Scientist: The target is a bacterial HPt domain-containing protein: MDFKHLANELGVGEDIFIELVDSWINSTGEDIVTLESVRDASDINKAVDYAHKIKGASFQLGFNEIAEVAKSVEIRARSGSIEGLAAALGELRTKRVEIMEFRKNFPTHA

The starting binder is a nanobody, numbered sequentially along its chain: QVQLVESGGGLVQPGGSLRLSCVDSRSISDDYLMNWYRQAPGKERELVAALAADVLKYYADSVKGRFTISRDNAKNTVYLQMRDLKPEDTAVYYCNLPIRGNPGNNPWGQGTQVTVSS

Predicted structure:
Amino acid sequence: MDFKHLANELGVGEDIFIELVDSWINSTGEDIVTLESVRDASDINKAVDYAHKIKGASFQLGFNEIAEVAKSVEIRARSGSIEGLAAALGELRTKRVEIMEFRKNFPTHA
Amino acid sequence: QVQLVESGGGLVQPGGSLRLSCVDSRSISDDYLMNWYRQAPGKERELVAALAADVLKYYADSVKGRFTISRDNAKNTVYLQMRDLKPEDTAVYYCNLPIRGNPGNNPWGQGTQVTVSS
Repeated sequence: MDFKHLANELGVGEDIFIELVDSWINSTGEDIVTLESVRDASDINKAVDYAHKIKGASFQLGFNEIAEVAKSVEIRARSGSIEGLAAALGELRTKRVEIMEFRKNFPTHA
Repeated sequence: QVQLVESGGGLVQPGGSLRLSCVDSRSISDDYLMNWYRQAPGKERELVAALAADVLKYYADSVKGRFTISRDNAKNTVYLQMRDLKPEDTAVYYCNLPIRGNPGNNPWGQGTQVTVSS
């Protein structure tokens, strides 16, 4: 993970990018908790909406592997299925921790 | 060509509020970074707030807790809600929509003047 490169691709300074990453960490954490509450098809719209949020936010920052996991959840939910949701949430949690570790170790001054 | 139109500026007393608008003639999607900048007389343009994917936010330290950036996709509009305005907030405010991988292409609009004065 190369936050310096990703910041440059987005056209912002590194200090700005790491604040966007902090925002992503918080938002995605809340969205994962919400998705953990989905138990059956009666909550399918919640699965669609929150997977879509994680996908969009992840693509925007260039976290493409994370975005693809969320995209797969969104696609299955739009077809009426939460199959694979628990496995995807496990993967999202793991990748979120990885982003947190990169963020923690990133230099905070110019 | 894409043109961004800023509006909502004006003259306001210290402690007052304004809501700036930025309208984009394109269909705004979550794929764009939505930035507000300001430029005070004799100073360089500075990034004040950024919104990515409707949820990811940045604020300059000088405006944290006072300014809120938001988007209304139905109206193709990005807002900067400014509260507790101070004389040092006096500037021309601009919006800009950089695209990841090609951020330098968008021209600046005319901006909207915000003046905070008693």

How does it sit?

Colleague: All structures and binding changes here are computed, with no measurement to confirm them. CDR2 lies across a mostly helical surface, with its Leu56 against target Ser23, Trp24, Ala57 and Leu61. CDR1 and CDR3 meet the region around target Leu10. In the framework, Leu47 touches target Ile16 and Lys64 forms a salt bridge with target Glu19.

Scientist: With that as the parent, what does D31N/A53T do?

Colleague: It is predicted to destabilize the complex. Binder Asp31 only grazes target Gln60, while Ala53 rests against target Ala57. Branched threonine might crowd that spot, but the variant has no reliable pose to check.

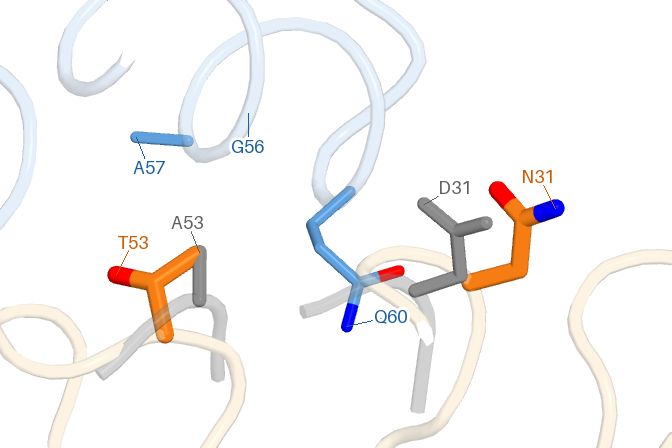
A53T and D31N near target Gly56, Ala57 and Gln60, with old side chains gray, new ones orange and target residues blue. Only one of the repeated predictions is pictured each time, with dashes for its possible hydrogen bonds; the text goes by what most predictions agree on, which may be fewer bonds.

Scientist: And Y58R/Y59W/P98R?

Colleague: The calculation strongly disfavors it. Binder Tyr58 covers target Ile16 and Glu19, whereas Tyr59 and Pro98 hardly reach the target. Arginine may suit nonpolar Ile16 poorly, though the variant's placement is uncertain.

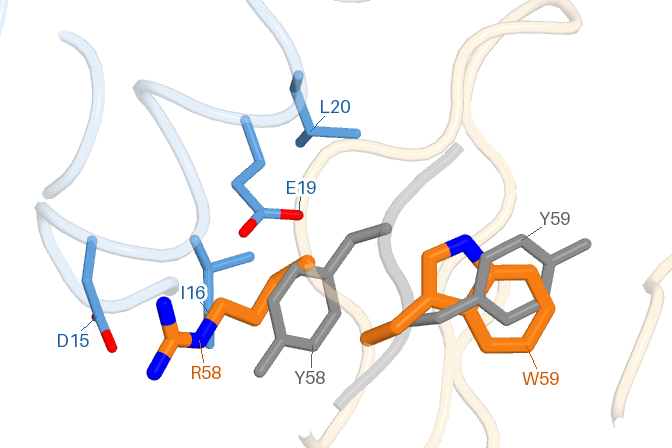
Y58R and Y59W, overlaid on the parent's pose, near target Ile16 and Glu19.

Scientist: What about L33S/A53P?

Colleague: It is far inferior by the score, and cannot be placed reliably. Serine would shorten the nonpolar reach of CDR1's Leu33 toward target Leu10, and proline could distort CDR2 beside target Ala57.

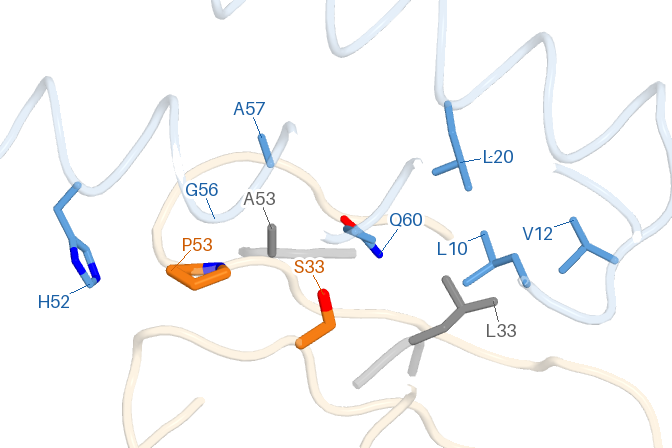
A53P and L33S near target Leu10 and Ala57.

Scientist: How does L33I/Y58T fare?

Colleague: It is predicted to be neutral, so the parent stays. Ile33 keeps target Leu10 and adds Leu20 and Gln60, but the smaller Thr58 loses target Ile16, and the binder's Lys64 salt bridge disappears. Gains and losses may cancel.

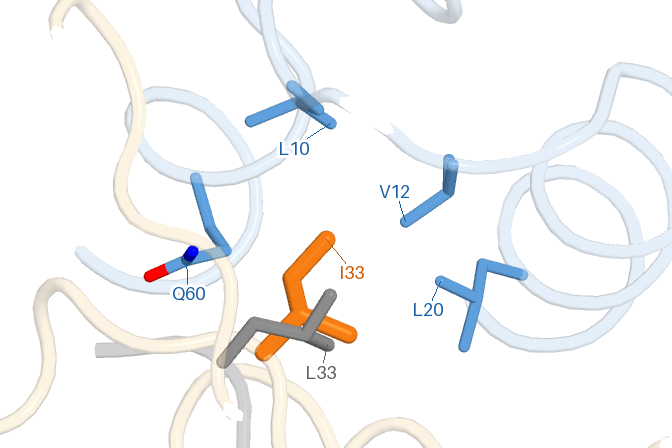
L33I near target Leu10, Leu20 and Gln60.

Scientist: And L33T/R100H?

Colleague: That is computed to be highly unfavorable. Binder Leu33 and CDR3's Arg100 both touch target Leu10 in the parent. Shorter, polar replacements might leave it uncovered, but no dependable pose emerges.

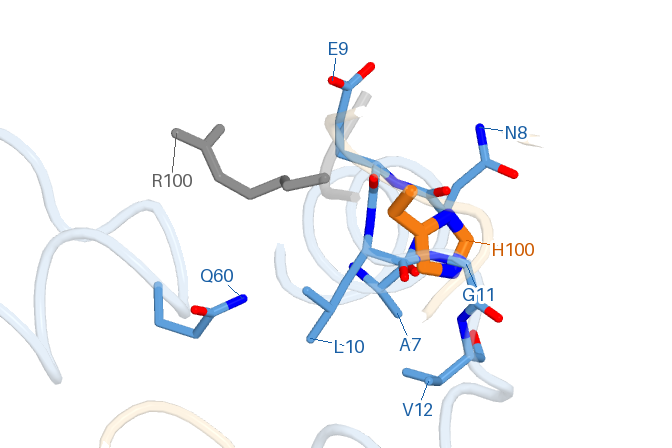
R100H, overlaid on the parent's pose, near target Glu9 and Leu10.

Scientist: What happens with Y58L/G101Y?

Colleague: It is predicted to be strongly deleterious, with its geometry unresolved. The ring over target Ile16 is gone, and replacing CDR3's flexible Gly101 may disturb its backbone hydrogen bond with target Glu9.

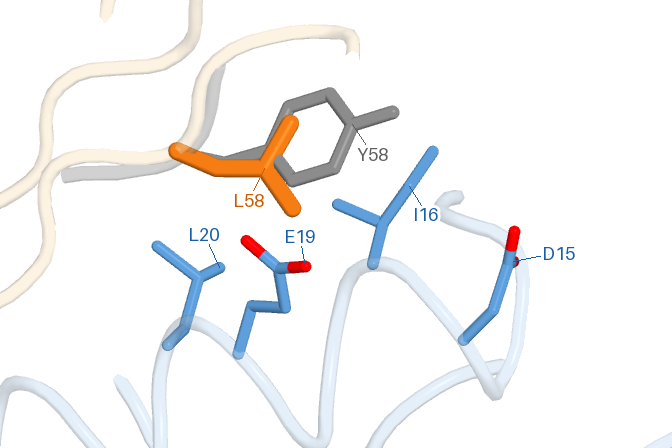
Y58L, overlaid on the parent's pose, near target Ile16 and Glu19.

Scientist: What about A52L/K57T?

Colleague: It is predicted to stabilize the complex and becomes the parent. In CDR2, Ala52 touches only target Gln60, while Leu52 also reaches target Leu10, Leu20 and Leu61. Covering those hydrophobic side chains plausibly explains the gain. Thr57 keeps the hydrogen bond to target Ser23, which comes from the binder's backbone.

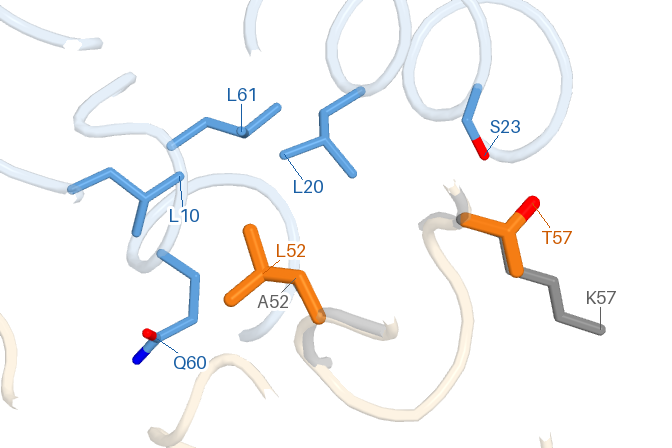
A52L and K57T near target Leu10, Leu20, Ser23, Gln60 and Leu61.

Scientist: And D31G/M34R, in CDR1?

Colleague: The calculation favors it, and both edits carry forward. The contacts don't explain why: Gly31 gives up the hydrogen bond that this parent's Asp31 makes to target Gln60, and neither residue at 34 steadily touches the target.

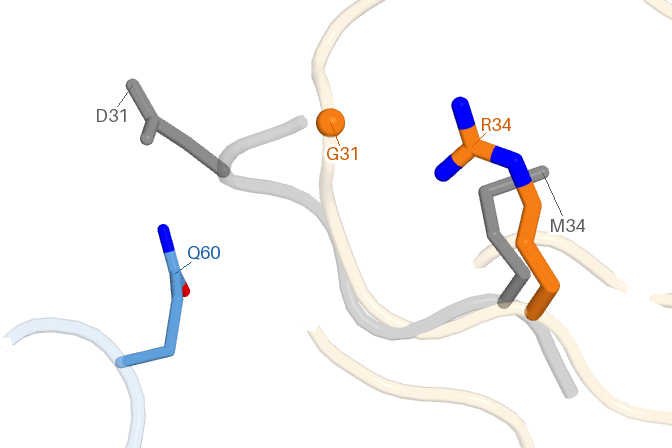
D31G and M34R, shown with target Gln60.

Scientist: How does L52N/T57P/Y59K compare?

Colleague: It is far inferior by the score and has no trustworthy pose. Asn52 would put a polar amide among the target's leucines. Proline, lacking a backbone NH, might also disrupt the stretch that bonds to target Ser23.

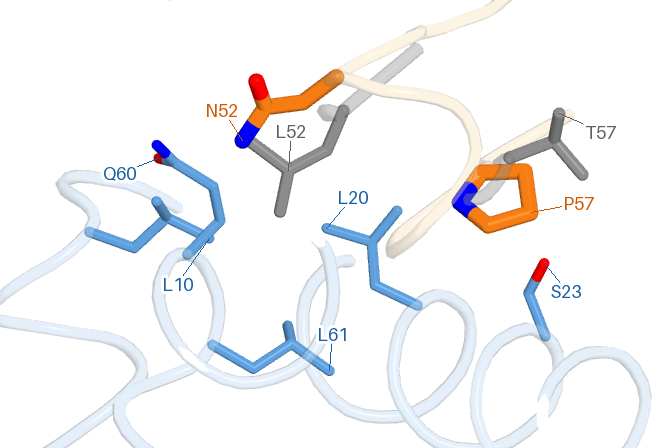
L52N and T57P, overlaid on the parent's pose, near target Leu20 and Ser23.

Scientist: And T57K/I99T?

Colleague: The prediction is neutral, and the parent stays. Lys57 makes the same backbone bond to target Ser23 as threonine, and binder position 99 has no lasting contact either way.

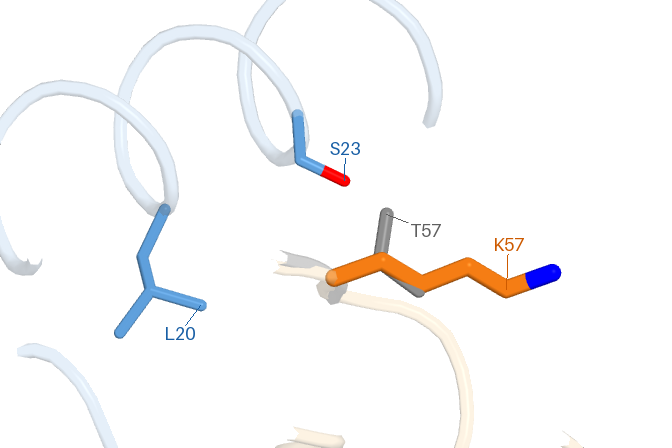
T57K near target Leu20 and Ser23.

Scientist: What does L52A/T57K/N106S do?

Colleague: It is computed to be unfavorable. Ala52 retains target Gln60 but loses the target's leucines. Since T57K is tolerated in the previous variant and binder position 106 makes no steady contact, losing Leu52 is the likeliest cause.

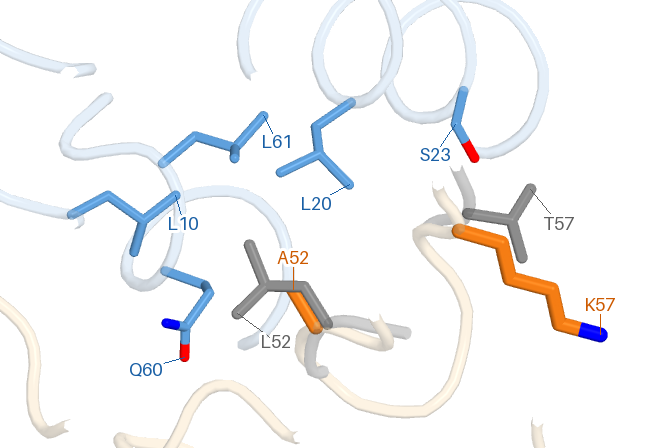
L52A and T57K near target Leu10, Leu20, Ser23 and Gln60.

Scientist: What about L33M/I99R/G104E?

Colleague: It is predicted to be beneficial and becomes the parent. Flexible Met33 settles against target Val12, which Leu33 only brushes. Binder Arg100 gains contact with target Leu10, while Leu52 loses target Leu61. Better nonpolar packing may be responsible, though the CDR3 edits, which make no steady contact, could act indirectly.

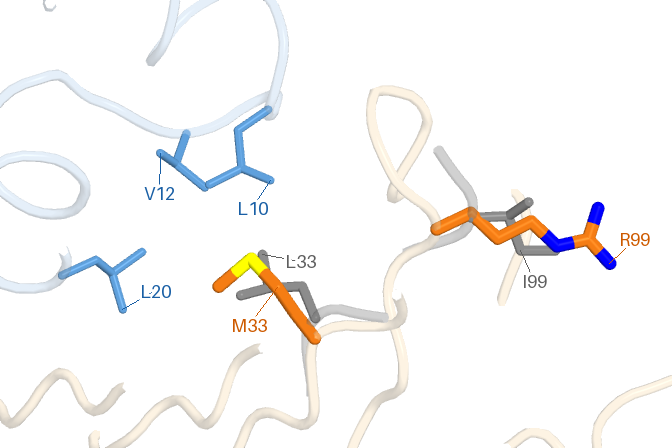
L33M and I99R, shown with target Leu10, Val12 and Leu20.

Scientist: And L52H/R100H?

Colleague: It is predicted to destabilize the complex greatly. His52 hydrogen-bonds to the backbone of target Gln60 but loses target Leu20. His100 gives up arginine's packing and its bond to Gln60, and binder Ala53 leaves target Ala57. The new polar bond apparently cannot repay those losses.

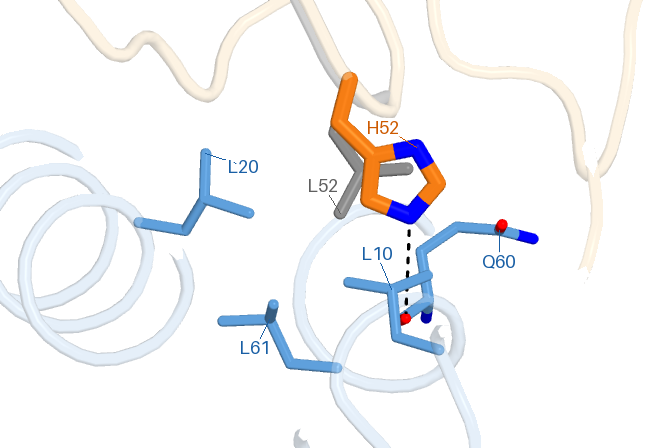
L52H near target Leu10, Leu20 and Gln60.

Scientist: How does Y58P/R100H fare?

Colleague: The calculation heavily disfavors it and settles on no clear pose. Proline removes the aromatic cover over target Ile16 and may bend CDR2, while histidine lacks arginine's reach toward target Gln60.

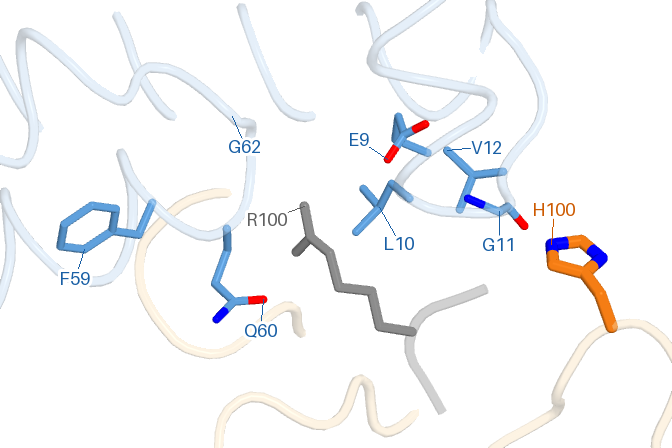
R100H, overlaid on the parent's pose, near target Leu10 and Gln60.

Scientist: And T57K/P98V/E104D?

Colleague: It is about level by the score and isn't kept. The bond to target Ser23 persists, and neither edited CDR3 position steadily touches the target. Binder Gly101 gains a backbone bond with target Glu9, perhaps offsetting Arg100's lost bond to target Gln60.

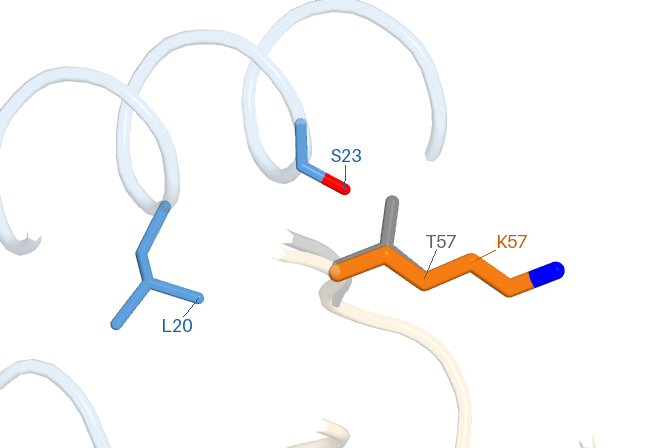
T57K beside target Leu20 and Ser23.

Scientist: What happens with A53T/Y58F/R100F?

Colleague: It is computed to be very unfavorable. Phe58 preserves tyrosine's contacts, so suspicion falls on the others. Thr53 touches target Gln60 instead of Ala57, and Phe100, whose ring cannot replace arginine's hydrogen bond, only skims target Leu10 and Gln60.

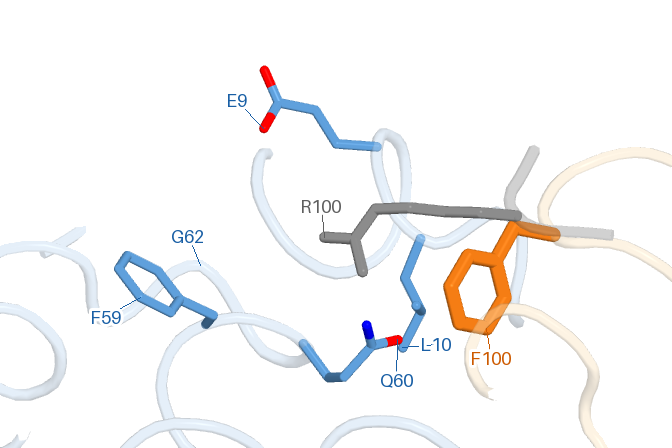
R100F near target Leu10, Phe59 and Gln60.

Scientist: What about G31K/R100S?

Colleague: It is predicted to be neutral, leaving the parent in place. Ser100 loses arginine's hold on target Gln60, but the backbone of Lys31 bonds to that residue, possibly compensating. So Arg100 appears replaceable, at least in this pairing.

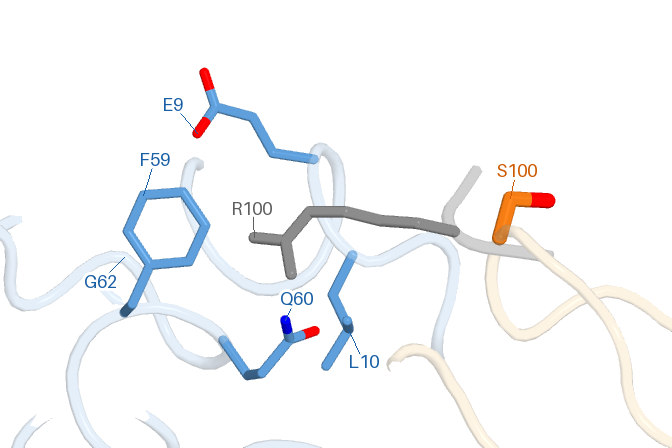
R100S near target Leu10 and Gln60.

Scientist: And G31V/L52T/Y59V?

Colleague: It is much inferior by the score. Thr52 hydrogen-bonds to target Gln60 but loses target Leu10, and binder Arg100 loses its Leu10 packing and Gln60 bond. Binder Met33 and Tyr32 pick up contacts with those residues, seemingly to little avail. Binder positions 31 and 59 are marginal before and after, which points toward the smaller, polar Thr52.

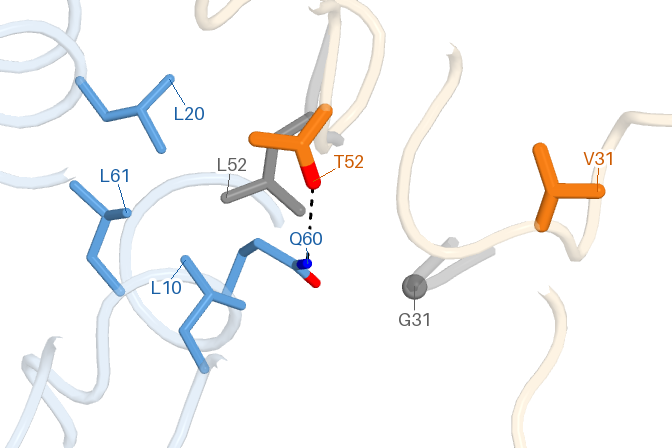
L52T and G31V near target Leu10, Leu20 and Gln60.

Scientist: How does L52S/V55Y compare?

Colleague: It is predicted to be severely deleterious. Ser52 is probably too small and polar for the target's leucines, and tyrosine may crowd the place where binder Val55 meets target Lys53. Without a credible pose, both ideas are tentative.

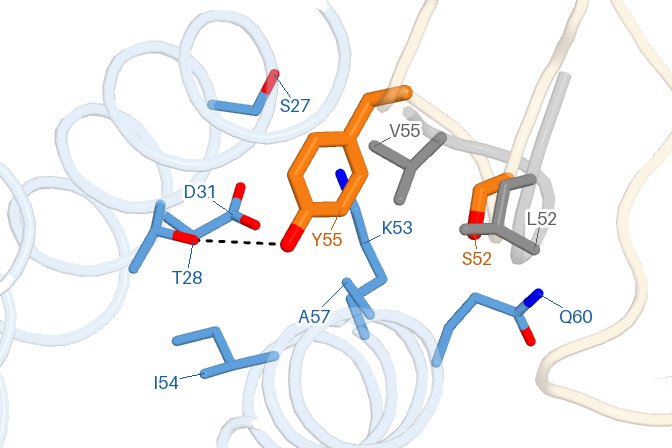
V55Y and L52S near target Lys53, Ala57 and Gln60.

Scientist: Which design is best overall?

Colleague: The one carrying D31G/L33M/M34R/A52L/K57T/I99R/G104E, which is far superior to the start by the score and has a confidently predicted interface: QVQLVESGGGLVQPGGSLRLSCVDSRSISDGYMRNWYRQAPGKERELVAALLADVLTYYADSVKGRFTISRDNAKNTVYLQMRDLKPEDTAVYYCNLPRRGNPENNPWGQGTQVTVSS

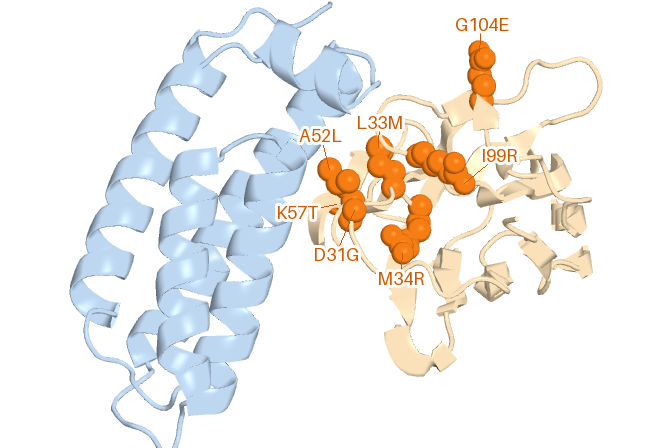
The final complex, with the target pale blue, the binder pale orange and side chains that differ from the start as orange spheres.

Scientist: So what does this target want from a binder?

Colleague: The predictions favor a hydrophobic CDR2, with Leu52 against target Leu10 and Leu20, small Ala53 against target Ala57, and Leu56, never varied, beside target Trp24. Around that core, Met33 meets target Val12, Tyr58 and Leu47 cover target Ile16, and Lys64 pairs with target Glu19. Binder position 57 bonds through its backbone and accepts threonine or lysine. Arg100 reaches target Leu10 and Gln60, although it and Tyr58 can each be replaced in a variant that gains contacts elsewhere.

The calculation disfavors variants with small or polar residues at binder position 52, threonine at 53, histidine at 100 or proline in CDR2. Those edits always come with others, so their individual effects remain inferences.